Substitutions in a minibinder against an archaeal ribosomal-protein-alanine N-acetyltransferase

The target is an archaeal ribosomal-protein-alanine N-acetyltransferase: MPQQYSNYLTSPKSGVVVRKATAGDIPRIVRIESESFKDPYSPLLLMNLLSLYPTGFLVAESHQGILGYIIVRIIGGKGHIIGLATDEKARGKGVGSLLVKKAMEYFKTRSAKGAWLEVRTSNINAQNFYEKRGFQPLRIIKRYYGDGEDALLLYHHLLA

The starting design is an 87-residue minibinder: MDKETERILEKLRKLFDQMLEIAENKDDDDDDEDDDKLFNKLKKKFEKALKKLKKDKGAKFKYLIMKNILELIKDYYENGNDFLRQR

Computed backbone of the complex, before any changes:
Amino acid sequence: MPQQYSNYLTSPKSGVVVRKATAGDIPRIVRIESESFKDPYSPLLLMNLLSLYPTGFLVAESHQGILGYIIVRIIGGKGHIIGLATDEKARGKGVGSLLVKKAMEYFKTRSAKGAWLEVRTSNINAQNFYEKRGFQPLRIIKRYYGDGEDALLLYHHLLA
Amino acid sequence: MDKETERILEKLRKLFDQMLEIAENKDDDDDDEDDDKLFNKLKKKFEKALKKLKKDKGAKFKYLIMKNILELIKDYYENGNDFLRQR
Repeated sequence: MPQQYSNYLTSPKSGVVVRKATAGDIPRIVRIESESFKDPYSPLLLMNLLSLYPTGFLVAESHQGILGYIIVRIIGGKGHIIGLATDEKARGKGVGSLLVKKAMEYFKTRSAKGAWLEVRTSNINAQNFYEKRGFQPLRIIKRYYGDGEDALLLYHHLLA
Repeated sequence: MDKETERILEKLRKLFDQMLEIAENKDDDDDDEDDDKLFNKLKKKFEKALKKLKKDKGAKFKYLIMKNILELIKDYYENGNDFLRQR
């Protein structure tokens, strides 16, 4: 295939490659997950998600190892970002932005009409991160999280 | 690796997606007997495909994962327990 059509598949930038996760990646993903979230997904749930969504579970990797991951799925013609996290040492280096870019490209190739995600109402940094990338607040979901915190639902309209 | 195992896994994923869509559209005040019948039909198809996966001794780990996934979607449909809400 001529490389003039490729925009994200085979050409690494800054030594970072985005690829599908494998089961061998789960231990490193578990470490990042547990360092990133208040009530992290269990290793079993992460393995379940990899088994359910093998083409939507992506890792960002360098020669130094796994830098971050994103988990996405398609429901009812809409993209859903289930989760995104980056290794602490890789934060502020554009890894999260690259993973979101790949997720949005994934959604477009599957003709998704839009994409949504949930963030804690207390997580202002994540809210700002997604809003800079074209997501807009849509509504509050009361007591969405297990500890009773509300979620802010963010939406991106891919066809606009 | 095994083409038959991959075909069973793809069938299980498609069945899961259909069950998930029904569960996502379920309203506490708006129980639909047709939705219950469809969900149970899909569940039975999932169980049948899972039984085929169980017979493959080389797929024991994949079987256990898919069995757990079935329990998660059943709990979500029946009790509203969304397995993604912990984060």

All structures and effects described here are model-based predictions, and none has been tested experimentally.

Carrying E21I, the design probably binds more strongly than the starting sequence, the initial reference. In binder helix 1, E21 only grazes target G76, whereas isoleucine packs against target I75. A branched hydrocarbon presumably suits this nonpolar neighbour better than a carboxylate does. This design becomes the reference.

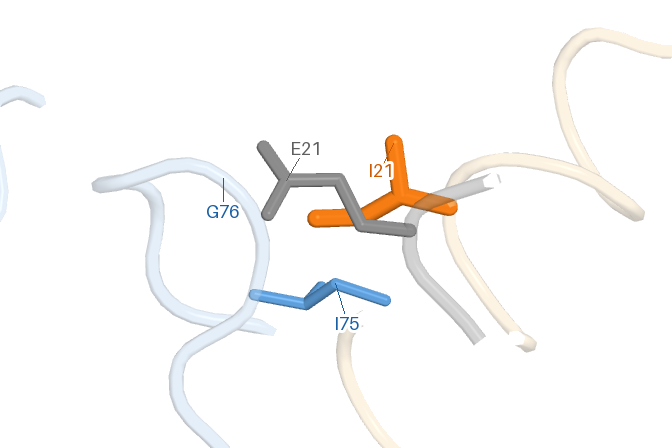
E21I beside target I75 and G76, with the old side chain in gray, the new one in orange and target residues in blue. Only one of the repeated predictions is pictured each time, with dashes for its possible hydrogen bonds; the text counts only contacts that most of the models share.

The predicted grip of the I69L design on the target loosens sharply. Both side chains at this helix 3 position rest against target N48 and L52, and binder E24 even gains a salt bridge to target R73, so the contacts do not explain the loss. The site may prefer a side chain that branches next to the backbone. I69 is retained.

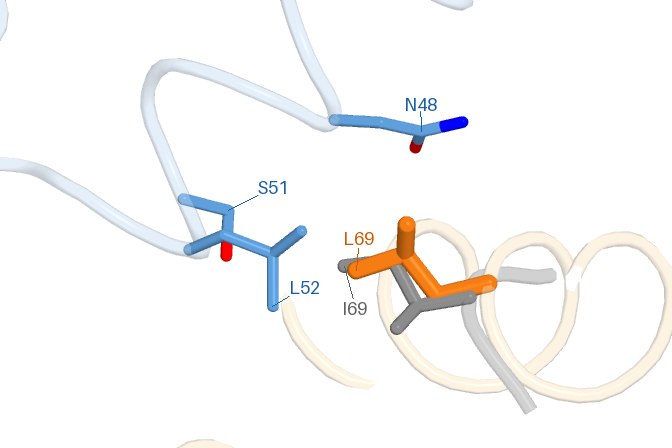
I69L with target N48, S51 and L52.

The computed outcome of F16H is a complex about as stable as that of the reference. Histidine, like phenylalanine, lies against target L52 from helix 1, suggesting that either flat ring can cover this leucine. Elsewhere, binder R87 gains packing with target E33 and loses a hydrogen bond to target Y69. The substitution is not carried forward.

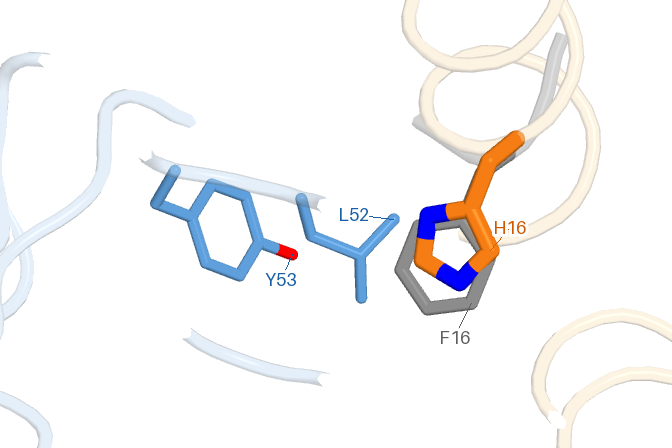
F16H with target L52 and Y53.

Checked in silico, L84S looks like a downgrade. In the binder's C-terminal loop, L84 packs against target L49 and I82 while its backbone hydrogen-bonds to target Y41. Serine exchanges these contacts for a hydrogen bond to target R73, which probably cannot make up for the lost nonpolar burial. Binder R13 also leaves target L52, and binder R87 loses its backbone hydrogen bond to target R120, although binder F83 and R87 gain packing with target L52 and E33, respectively. L84 stays.

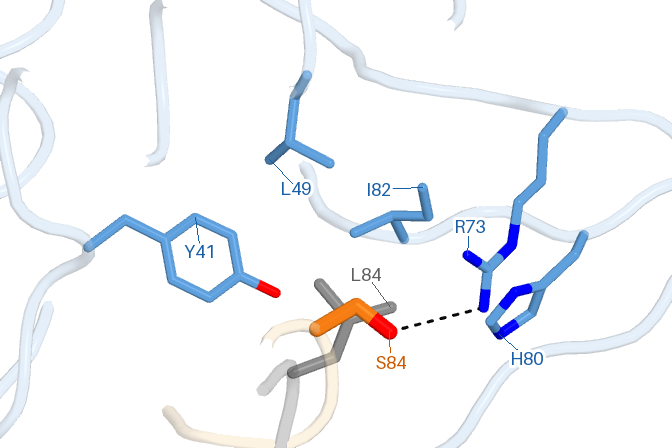
L84S with target Y41, L49, R73, H80 and I82.

Built from the reference, the R85W design is predicted to be by far the weaker binder. In the binder loop, R85 lies along target Y144 and makes a backbone-to-backbone hydrogen bond with target G146. Tryptophan instead settles among target L45, L49, L52 and I82, with its backbone bonded to target Y41, and binder L84 loses its own hold on that patch. The large ring appears to displace an existing anchor and rearrange the loop. New contacts, including a hydrogen bond from binder D17 to target Y53, do not compensate, and R85 is kept.

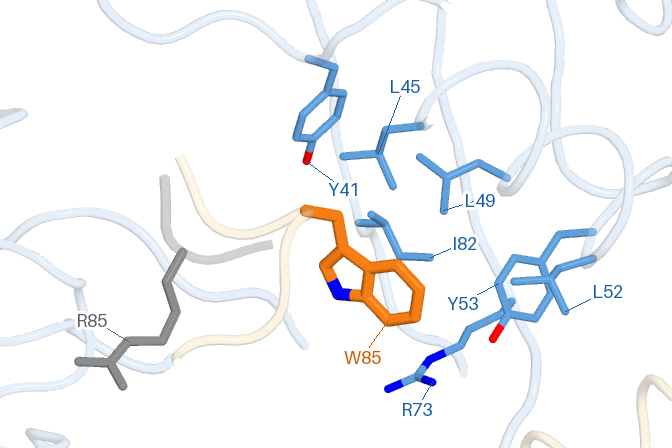
R85W, with the old binder laid onto the new pose, among target Y41, L45, L49, L52, Y53, R73 and I82.

R13F likely disfavors complex formation, and by a wide margin. From helix 1, R13 hydrogen-bonds to the backbone of target S51 and touches target L52 and P54. Phenylalanine keeps only the L52 contact, and binder M66 separates from target S51, though binder E24 gains a salt bridge to target R73. Arginine probably fits because it combines a long stem for packing with a hydrogen-bonding tip that phenylalanine lacks. The reference is unchanged.

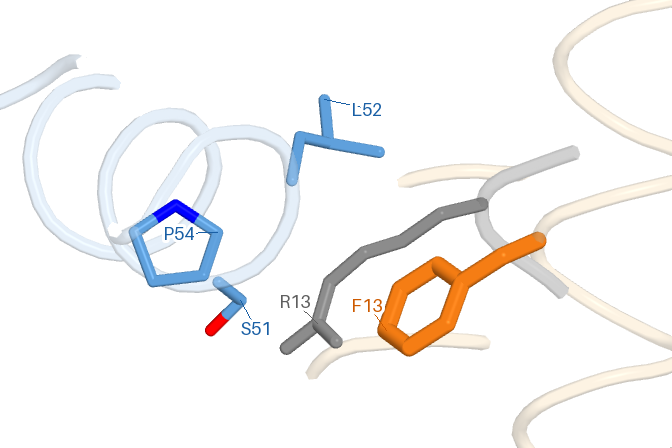
R13F with target S51, L52 and P54.

With I65S, the design is probably a much weaker binder than the reference. I65, in helix 3, sits against target N48. The serine design cannot be placed reliably on the target, so its contacts are unknown. A small polar residue may remove needed packing or make the helix less stable. The substitution is discarded.

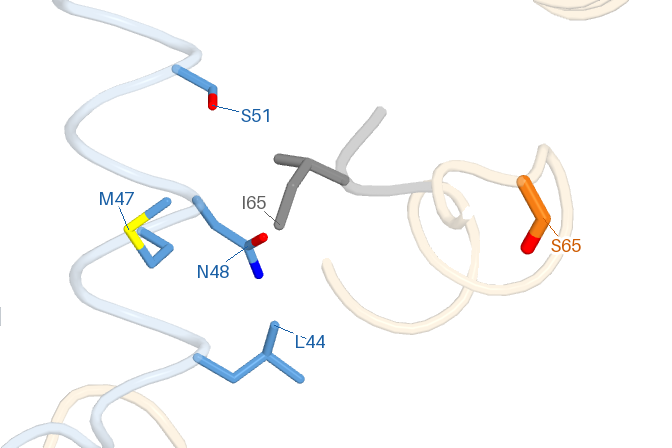
I65S, laid onto the earlier design's pose, with target L44, M47, N48 and S51.

The modelled grip of the I65F design on the target loosens. Phenylalanine contacts target L44 and M47 in place of N48, and binder F61, a helical turn away, loses its contact with M47. The ring may crowd its neighbour. Together with the serine result, this suggests a need for a medium-sized nonpolar side chain, and I65 remains.

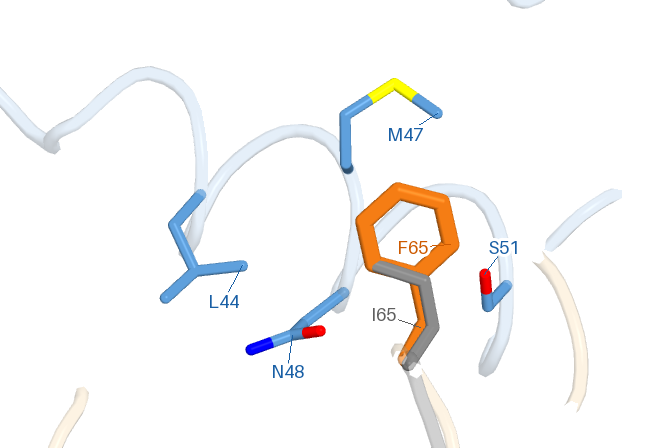
I65F with target L44, M47, N48 and S51.

The predicted outcome of E24M is a more stable complex. In helix 1, E24 makes only marginal contact with target R73, and methionine is similarly peripheral to target I75 and W116. Binder D17, however, now packs against I75. Removing a charge beside this nonpolar surface may help, although such light contacts explain little. The design, carrying E21I+E24M, becomes the reference.

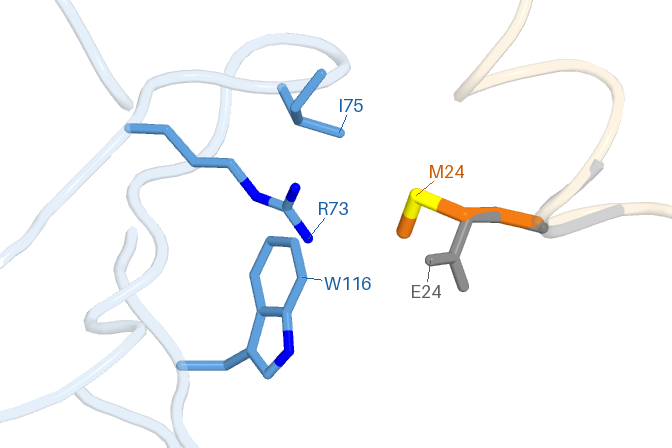
E24M with target R73, I75 and W116.

In silico, I69V looks like neither an upgrade nor a downgrade. Valine preserves the helix 3 contacts with target N48 and L52, while binder I65 gains target M47 and binder I21 loses target I75. Valine shares the beta branching of isoleucine, which may be why it is tolerated where leucine is not. The reference keeps I69.

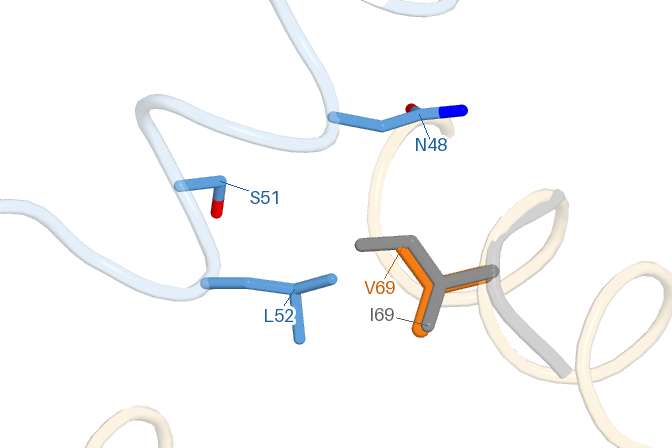
I69V with target N48, S51 and L52.

Derived from the reference, the L20R design is expected to bind far more weakly. L20, in helix 1, covers target I75, whereas arginine lies against target R73 and brings like charges together. Binder D17 also loses I75. Repulsion and lost hydrophobic packing plausibly outweigh a new contact between binder F83 and target L45. L20 is retained.

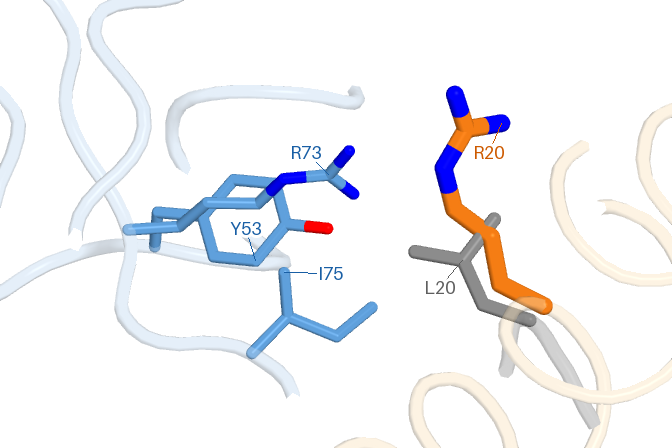
L20R with target Y53, R73 and I75.

F83T is likely to disfavor complex formation strongly. In the binder loop, F83 only brushes target L45, and threonine only skims target Y41 and L45. The clearer changes lie elsewhere: binder L84 trades target I82 for L45, binder Q86 loses target Y41, and binder D17 loses target I75. Position 83 may therefore matter through its influence on how the loop sits. The substitution is dropped.

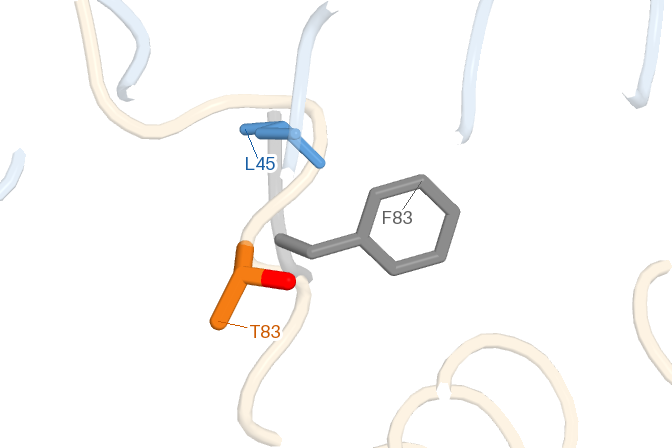
F83T with target L45.

Carrying F83P, the design is probably a stronger binder than the reference. Proline packs against target L45, which phenylalanine scarcely reaches. Binder I65 and R87 gain packing with target M47 and E33, respectively, while binder D17 loses target I75. The proline ring restricts the backbone and may hold the loop in a suitable shape while supplying a compact nonpolar surface. This design, with E21I+E24M+F83P, becomes the reference.

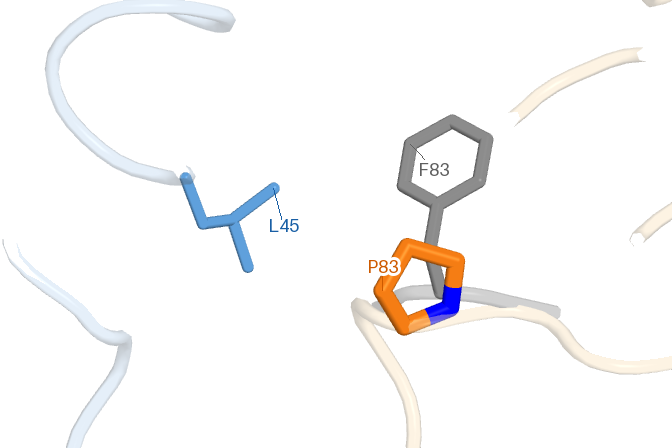
F83P with target L45.

The computed grip of the R85K design neither tightens nor loosens appreciably. Lysine still lies against target Y144, but the loop's backbone hydrogen bond to target G146 is absent. A long, positively charged side chain seems sufficient here and, unlike tryptophan, leaves binder L84 in place. The reference keeps R85.

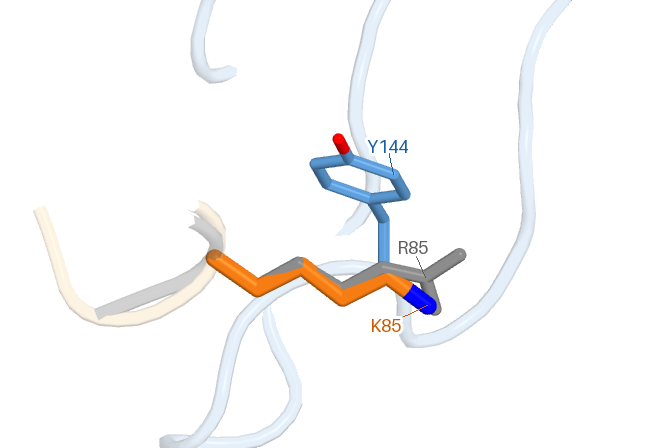
R85K with target Y144.

The predicted outcome of I69V, now in the reference containing P83, is a complex of essentially unchanged stability. Valine again meets target N48 and L52 as isoleucine does, suggesting that the extra carbon of isoleucine contributes little. The substitution is not adopted.

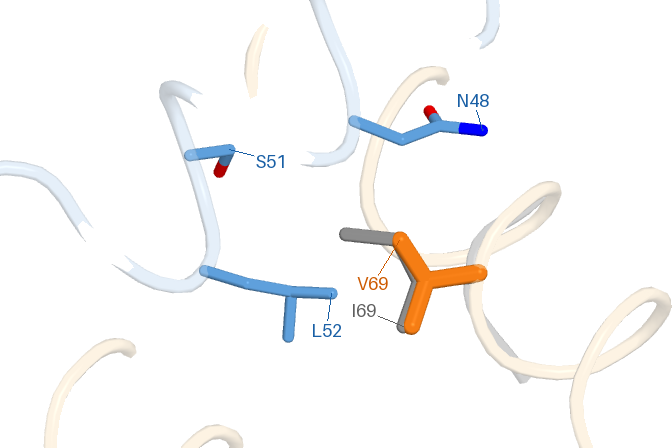
I69V beside target N48, S51 and L52.

The best design overall carries E21I+E24M+F83P, has a confidently modelled interface and is predicted to bind far better than the starting design. Its sequence is: MDKETERILEKLRKLFDQMLIIAMNKDDDDDDEDDDKLFNKLKKKFEKALKKLKKDKGAKFKYLIMKNILELIKDYYENGNDPLRQR

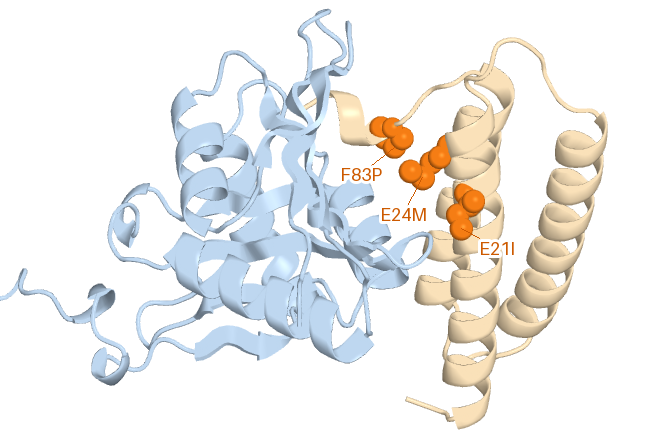
The whole final complex, with the target in pale blue, the binder in pale orange and the side chains of E21I+E24M+F83P as orange spheres.

The predictions favor a binder that engages this target through helix 1, helix 3 and the C-terminal loop. In helix 1, they favor nonpolar L20 and I21 against target I75, with M24 nearby. Arginine suits position 13, where it bonds to the backbone of target S51, and either phenylalanine or histidine serves at position 16 against target L52. In helix 3, isoleucine is preferred at position 65, by target M47 and N48, and isoleucine or valine at position 69, by target N48 and L52.

In the loop, the predictions favor proline at position 83 against target L45, leucine at 84 against target Y41, L49 and I82, and arginine or lysine at 85 along target Y144. Binder F61, M66, N68 and R87 also contribute contacts, including a salt bridge from R87 to target E33, but no substitution tests them. The changes to avoid, according to the predictions, are a positive charge at binder position 20 near target R73, small polar residues at 65, 83 or 84, leucine at 69, and bulky aromatic rings at 13, 65 or 85.